Q: The target is small ribosomal subunit protein uS15 from Thermus thermophilus: PITKEEKQKVIQEFARFPGDTGSTEVQVALLTLRINRLSEHLKVHKKDHHSHRGLLMMVGQRRRLLRYLQREDPERYRALIEKLGIRG

The starting nanobody, numbered sequentially along its chain, is: QVQLQESGGGLVQPGGSLRLSCAASGFISFISYMNWVRQAPGEGREWVSSISLISGTTYYADSVKGRFTIARDNVKNTLYLLMDSLKSDDTAVYYCARTAWPDFDNLGLFRSWGQGTQVTVSS

In silico complex, binder last:
Amino acid sequence: PITKEEKQKVIQEFARFPGDTGSTEVQVALLTLRINRLSEHLKVHKKDHHSHRGLLMMVGQRRRLLRYLQREDPERYRALIEKLGIRG
Amino acid sequence: QVQLQESGGGLVQPGGSLRLSCAASGFISFISYMNWVRQAPGEGREWVSSISLISGTTYYADSVKGRFTIARDNVKNTLYLLMDSLKSDDTAVYYCARTAWPDFDNLGLFRSWGQGTQVTVSS
């Protein structure tokens, strides 16, 4: 499970301003943490269909947020994907 | 932009030990994984070990499990690979790289590759 400390580290890293908990960058980062933790879980628990469905839903949600950011602010989008180390 | 630089390679006898370092310039996100990958002469690249930057969880390829230890120093922004009980099969160029995804066998997902450091294990 993701700890409160881990969440705070991610929020602080991706916040656009002090107190930012809801910007697209923070939302994508928190989703990425959740996706990665669940991916690790499923490597061991391959028959956990509940978690697999949850993973697919979170991946879809992250994709929609990234597409939104790419359309609205391409520079923020590029900075975010570079910071995360993912493809655009 | 993140740049990685490996060092610490060399010539060592079988059964010996070596510590590799990977210095990072630039900020690496806490939700990233840092990785060691190696390439033996005439072969493709092979994933060796990874560490989660947020949790500290470590992962190892079966071929190195129990012999290699991955670690990092957050203050120095440096990744290490401690290699013990080295075998001739460990001879390779060792690279560090980062990834955002815990699919470590998929090397196409890896970013910010370093230049590599040569490890040679011979008698």

A: All structures here, and all verdicts on whether a mutation helps, harms or spares binding, are computed rather than measured.

Q: What does p.Ala100Ser do in the binder's CDR3?

A: Ala100 hydrogen-bonds through its backbone to target Asn36. Predicted binding is essentially unchanged, so the starting design remains the parent sequence. Serine keeps that bond, adds one to the backbone of target Leu84 and touches Gly85. Binder Ile31 loses some packing, which may cancel the gain.

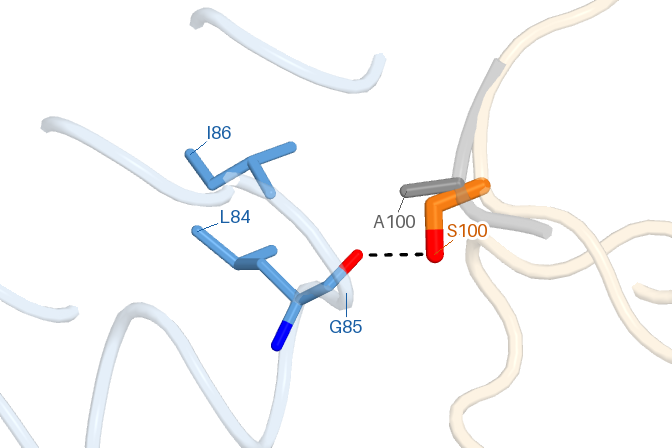
The p.Ala100Ser site, with the old side chain gray, the new one orange, and target Leu84, Gly85 and Ile86 blue. Here and below, any dashes link polar atoms that lie close in one sampled model; the text goes by what most predictions agree on, which may be fewer bonds.

Q: And p.Arg111Tyr, further along CDR3?

A: Arg111 lies against target Arg87, close to a like charge. The mutant is predicted to bind more weakly. Tyrosine rests on target Gly85, while binder Arg98 loses its hydrogen bond to the backbone of target Glu82. Accommodating the ring may cost more than removing the repulsion saves.

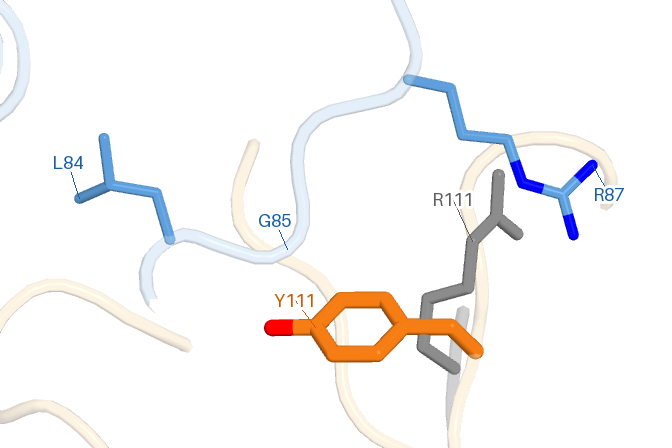
The p.Arg111Tyr site with target Leu84, Gly85 and Arg87.

Q: How does p.Ser29Asn fare in CDR1?

A: Ser29 hydrogen-bonds to target Glu13 and touches Phe14. Asparagine comes out behind in the prediction. It still meets Phe14 but trades the Glu13 bond for one to the backbone of target Lys83. The larger side chain may fit this spot poorly.

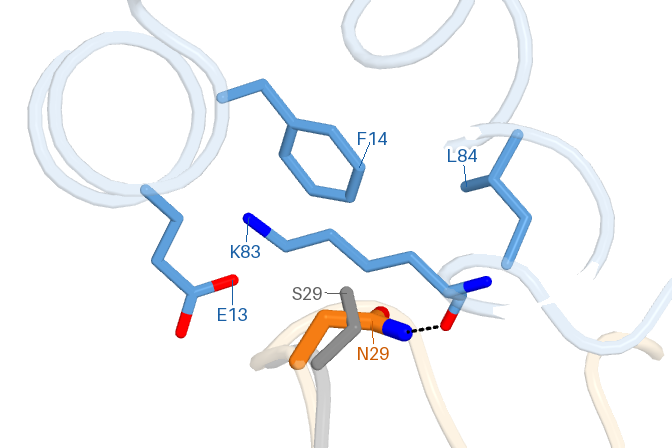
Target Glu13, Phe14, Lys83 and Leu84 around p.Ser29Asn.

Q: What about p.Phe30Val, next door?

A: Phe30 makes only a backbone hydrogen bond, to target Glu13. The mutation is predicted to stabilize the complex and joins the parent sequence. Valine makes the same bond, so the contacts don't explain the gain; perhaps the loop settles more easily without an unused aromatic ring.

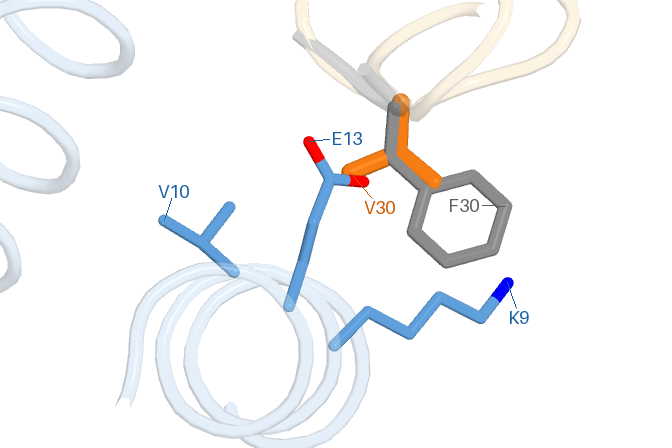
The p.Phe30Val site with target Lys9, Val10 and Glu13.

Q: What if that valine is lengthened, with p.Val30Ile?

A: Val30 holds target Glu13 through the binder's backbone. The modelled interaction stays about as strong, and valine is retained. Isoleucine keeps the bond and leans on target Lys9 and Glu13, but binder Ile54 loses contact with Lys9, possibly an even exchange.

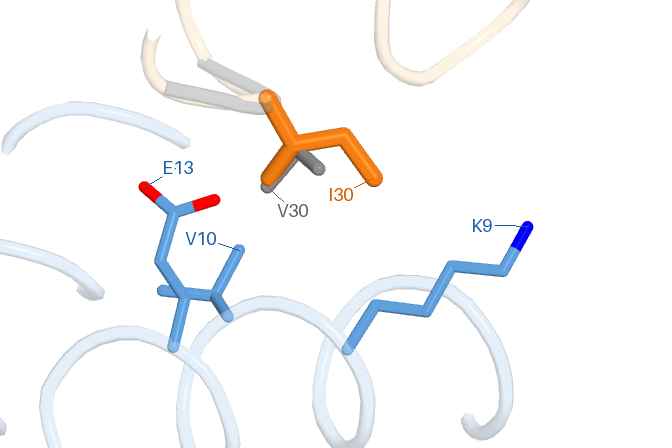
Target Lys9, Val10 and Glu13 around p.Val30Ile.

Q: Back in CDR3, what comes of p.Ala100Arg?

A: In the current parent sequence, Ala100 touches target Gly85 besides bonding to Asn36. Arginine is predicted to weaken binding. It keeps both contacts, reaches target Leu84 and bonds to the backbone of Lys83, while binder Tyr33 and Pro102 give up contacts. A positive charge may be unwelcome near target Lys83 and Arg87.

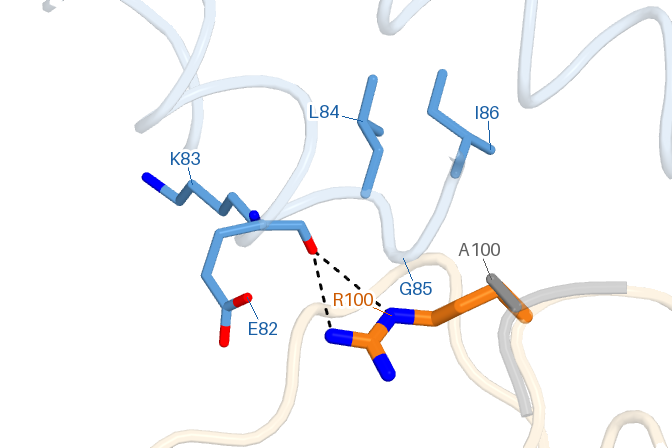
The p.Ala100Arg site with the target stretch from Glu82 to Ile86.

Q: And p.Tyr33Arg in CDR1?

A: Tyr33 lies against target Asn36 and Glu40, hydrogen-bonding to the latter. The modelled interaction gets far weaker. Arginine only grazes Glu40, despite their opposite charges. A flexible chain apparently cannot replace a ring that both covers the helix surface and positions a hydroxyl.

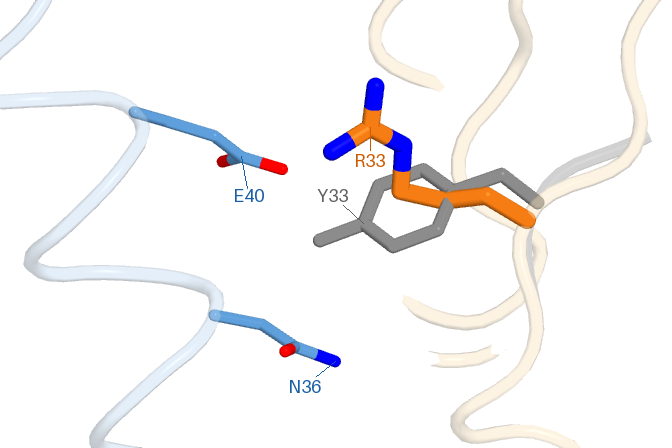
Target Asn36 and Glu40 beside p.Tyr33Arg.

Q: What happens with p.Asp103Gln in CDR3?

A: Asp103 has only a glancing contact with target Lys43. The prediction is about level, so aspartate stays. Glutamine is just as loosely engaged with that lysine, suggesting that the negative charge contributes little at this edge.

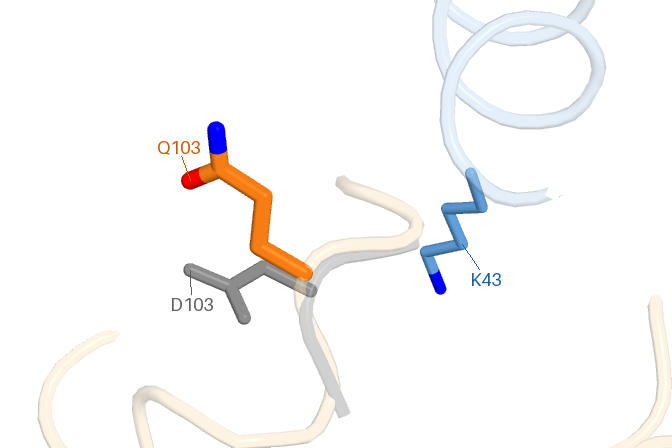
The p.Asp103Gln site with target Lys43.

Q: How about p.Ile31Tyr in CDR1?

A: Ile31 nestles in a largely hydrophobic patch formed by target Phe14, Ala29, Thr32, Leu33 and Leu84. Tyrosine is predicted to destabilize the complex severely. It adds target Val10 and a hydrogen bond to the backbone of Ala29, but binder Tyr33 and Pro102 stop packing against target Asn36. The ring is probably too bulky, disturbing the neighbouring interface.

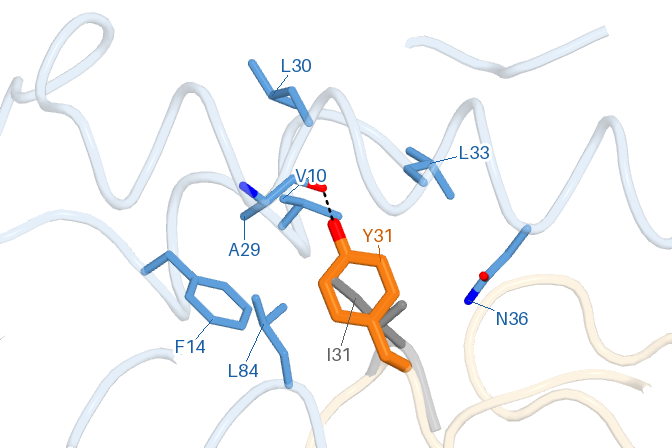
Target Val10, Phe14, Ala29, Leu33, Asn36 and Leu84 around p.Ile31Tyr.

Q: What does p.Ile54Tyr do in CDR2?

A: Ile54 sits against target Glu6, Lys9 and Leu33. This mutant comes out far behind in the prediction. Tyrosine leaves Lys9 and hydrogen-bonds to target Glu40, while binder Tyr59 loses its own bond to that glutamate and binder Tyr33 loses its packing. The newcomer seems to displace better-placed partners.

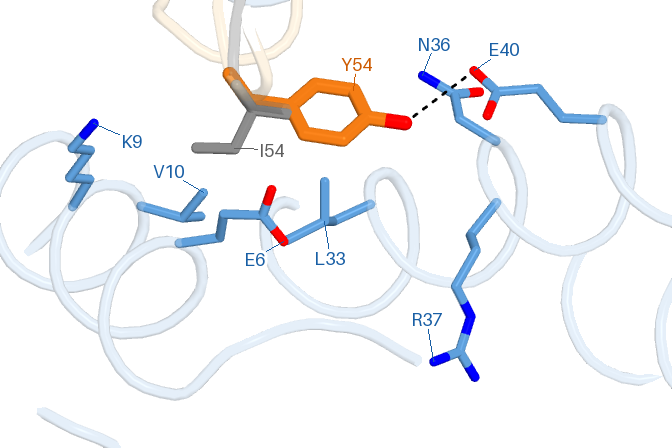
The p.Ile54Tyr site with target Glu6, Lys9, Leu33, Asn36 and Glu40.

Q: What about a charge in CDR1, with p.Val30Lys?

A: Val30 contributes its backbone bond to target Glu13. Predicted binding hardly moves, and the parent sequence stands. Lysine preserves the bond and touches target Lys9. Since the bond needs no particular side chain, this position plausibly accepts varied non-aromatic residues.

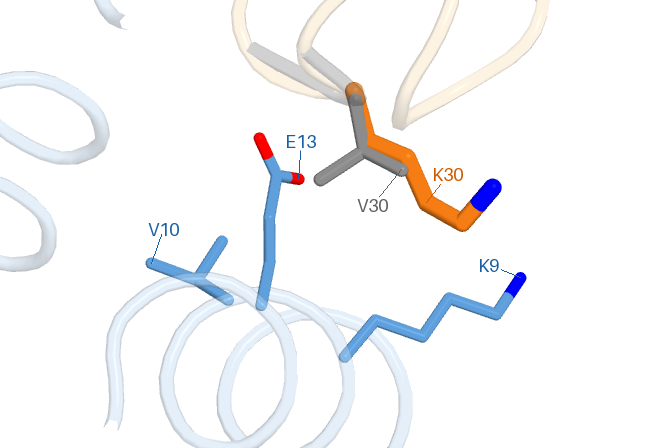
Target Lys9, Val10 and Glu13 beside p.Val30Lys.

Q: And p.Pro102Thr in CDR3?

A: Pro102 rests on target Asn36 and Glu40, and its backbone bonds to Lys43. The mutant is predicted to bind more weakly. Threonine keeps all of that and adds target Ser39, so its own contacts offer no explanation. Binder Ala100 and Trp101 lose or change partners, hinting that a beta-branched residue reshapes the loop.

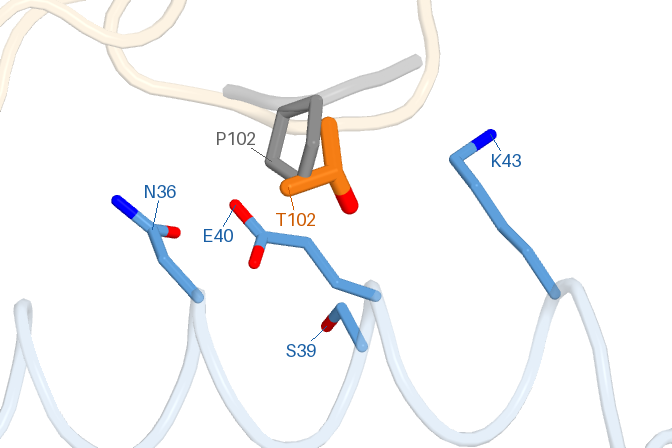
The p.Pro102Thr site with target Asn36, Ser39, Glu40 and Lys43.

Q: How does p.Ala100Tyr compare with the parent sequence?

A: Ala100 has its backbone bond to target Asn36 and its contact with Gly85. The two come out roughly even in the prediction, and alanine stays. Tyrosine retains both and also meets target Leu84, though binder Pro102 loses its backbone bond. There appears to be room here, so size alone is unlikely to explain the arginine result.

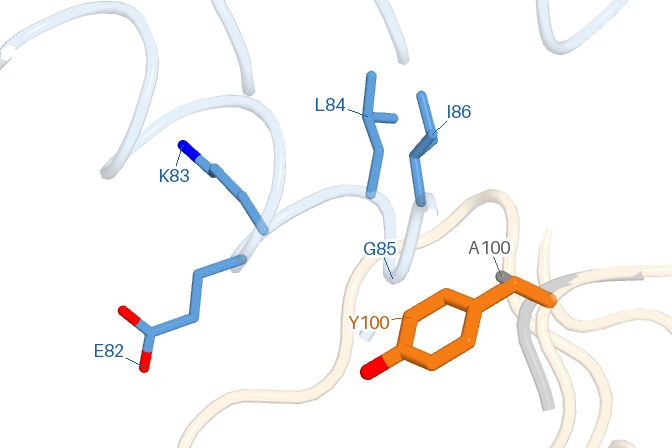
Target residues Glu82 through Ile86 alongside p.Ala100Tyr.

Q: What follows from p.Ser29Ala in CDR1?

A: Ser29 offers a hydrogen bond to target Glu13. Computed binding is much the same, so serine remains. Alanine gives up the bond and touches target Phe14, while the backbone of binder Ile31 gains a bond to target Asn36. Taken with asparagine, this suggests that smallness matters more than the hydroxyl.

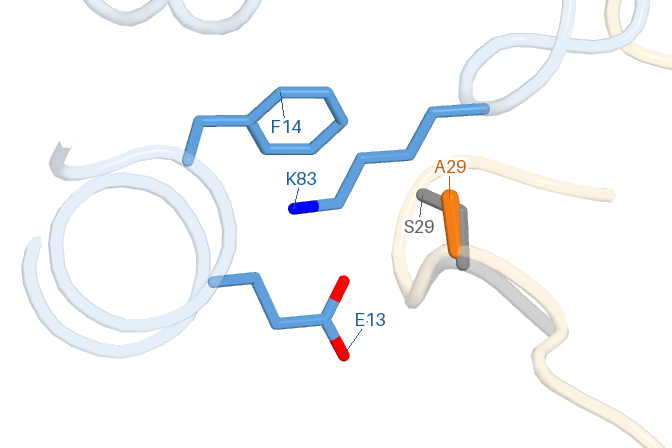
The p.Ser29Ala site with target Glu13, Phe14 and Lys83.

Q: And p.Pro102His in CDR3?

A: Pro102 again starts against target Asn36 and Glu40, with a backbone bond to Lys43. Histidine leaves predicted binding about where it was and is not carried forward. It lies along target Asn36, Ser39, Glu40 and Lys43, its backbone now bonding to Asn36. Binder Tyr33 loses its hold on target Glu40, which may offset the broader contact.

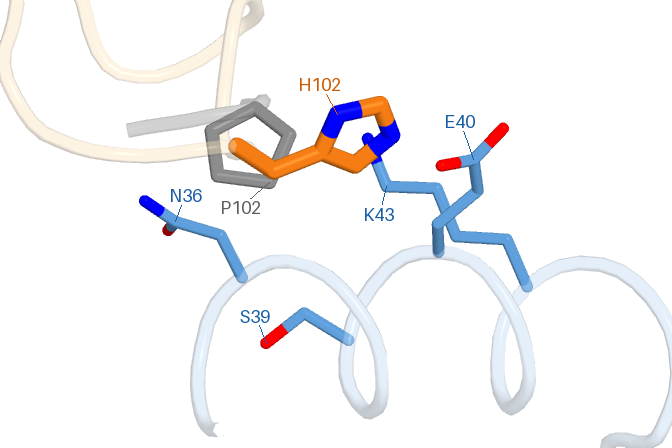
Target Asn36, Ser39, Glu40 and Lys43 around p.Pro102His.

Q: What does p.Ile31Leu do in CDR1?

A: Ile31 occupies the patch of target Phe14, Ala29, Thr32, Leu33 and Leu84. Leucine is predicted to strengthen binding and enters the parent sequence. It exchanges target Leu84 for Val10 and keeps the rest, although binder Pro102 loses its bond to target Lys43. With equal volume but different branching, leucine probably matches the hollow better.

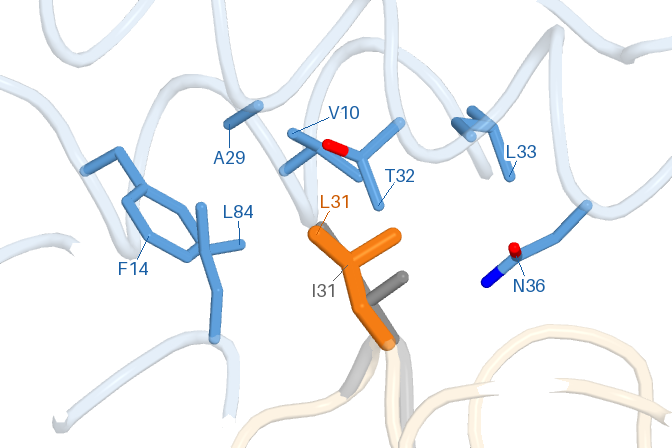
The p.Ile31Leu site with target Val10, Phe14, Ala29, Thr32, Leu33 and Leu84.

Q: How about p.Trp101Thr in CDR3?

A: Trp101 now only brushes target Asn36 and Arg62. The mutant is predicted to bind more tightly and becomes the parent sequence. Threonine scarcely reaches Asn36, so no new contact accounts for this. The tryptophan changes partners from mutant to mutant, and shedding a large ring with no settled place may help.

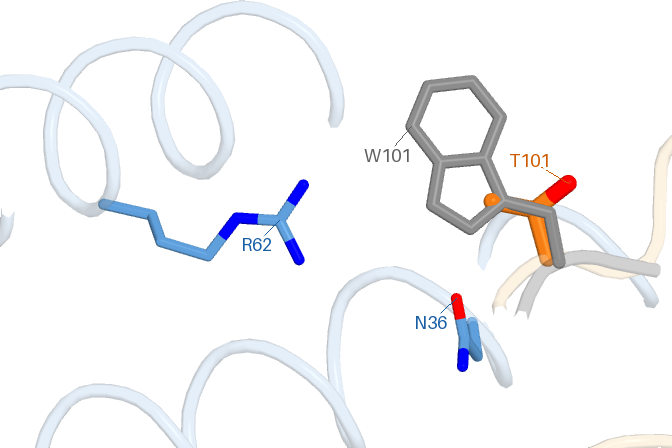
Target Asn36 and Arg62 near p.Trp101Thr.

Q: And p.Arg111Gln in the same loop?

A: Arg111 at this point just skims target Gly85. The modelled interaction is neither clearly stronger nor weaker, so arginine stays. Glutamine rests against Gly85 and hydrogen-bonds to its backbone, but such a peripheral bond may merely replace one with water.

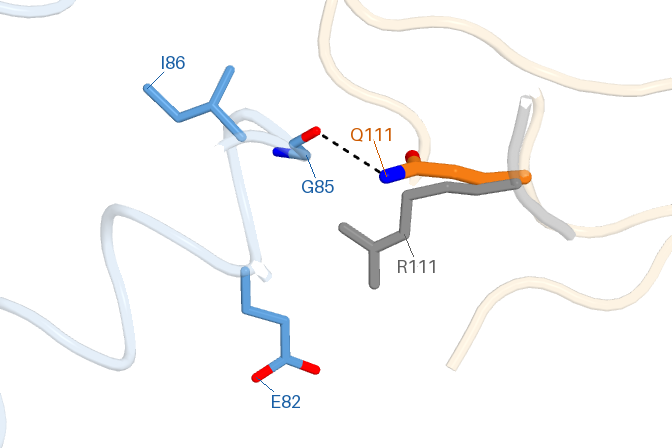
The p.Arg111Gln site with target Glu82, Gly85 and Ile86.

Q: Which sequence ranks best overall?

A: The design carrying p.Phe30Val/p.Ile31Leu/p.Trp101Thr comes out far ahead of the start in the prediction, with a confidently modelled interface: QVQLQESGGGLVQPGGSLRLSCAASGFISVLSYMNWVRQAPGEGREWVSSISLISGTTYYADSVKGRFTIARDNVKNTLYLLMDSLKSDDTAVYYCARTATPDFDNLGLFRSWGQGTQVTVSS

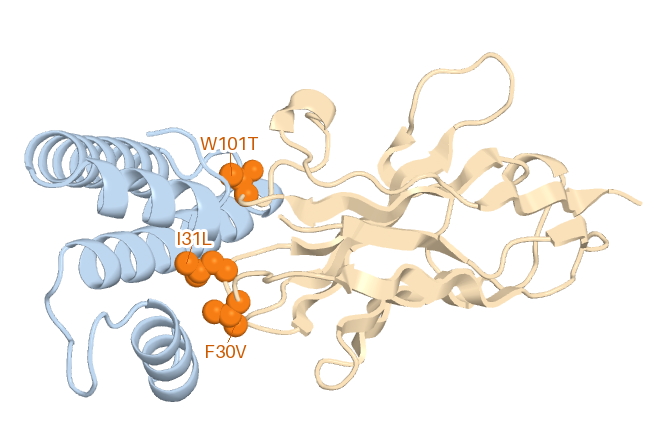
The whole final complex, with the target pale blue, the binder pale orange and the side chains that differ from the start as orange spheres.

Q: What does this target want from a binder?

A: The predictions favor aliphatic side chains against its helices: leucine at binder position 31, in the patch around target Val10, Phe14 and Leu33, and isoleucine at binder position 54. They also favor keeping binder Tyr33, which joins binder Tyr59 in hydrogen-bonding to target Glu40. Tyrosine at 31 or 54 and arginine at 33 bring the largest predicted losses.

Around that core, binder Phe27 lies against target Glu13 and Lys83, and the backbones of binder residues 30, 100 and 102 bond to target Glu13, Asn36 and Lys43, respectively. On the binder, the predictions prefer a small residue at 29, valine, isoleucine or lysine over phenylalanine at 30, threonine over tryptophan at 101, and proline or histidine over threonine at 102. They disfavor arginine at 100 and tyrosine at 111. No mutation that gives the new residue an extra hydrogen bond comes out ahead, so the models favor a well-fitting shape that leaves the packing around target Asn36 and Glu40 intact.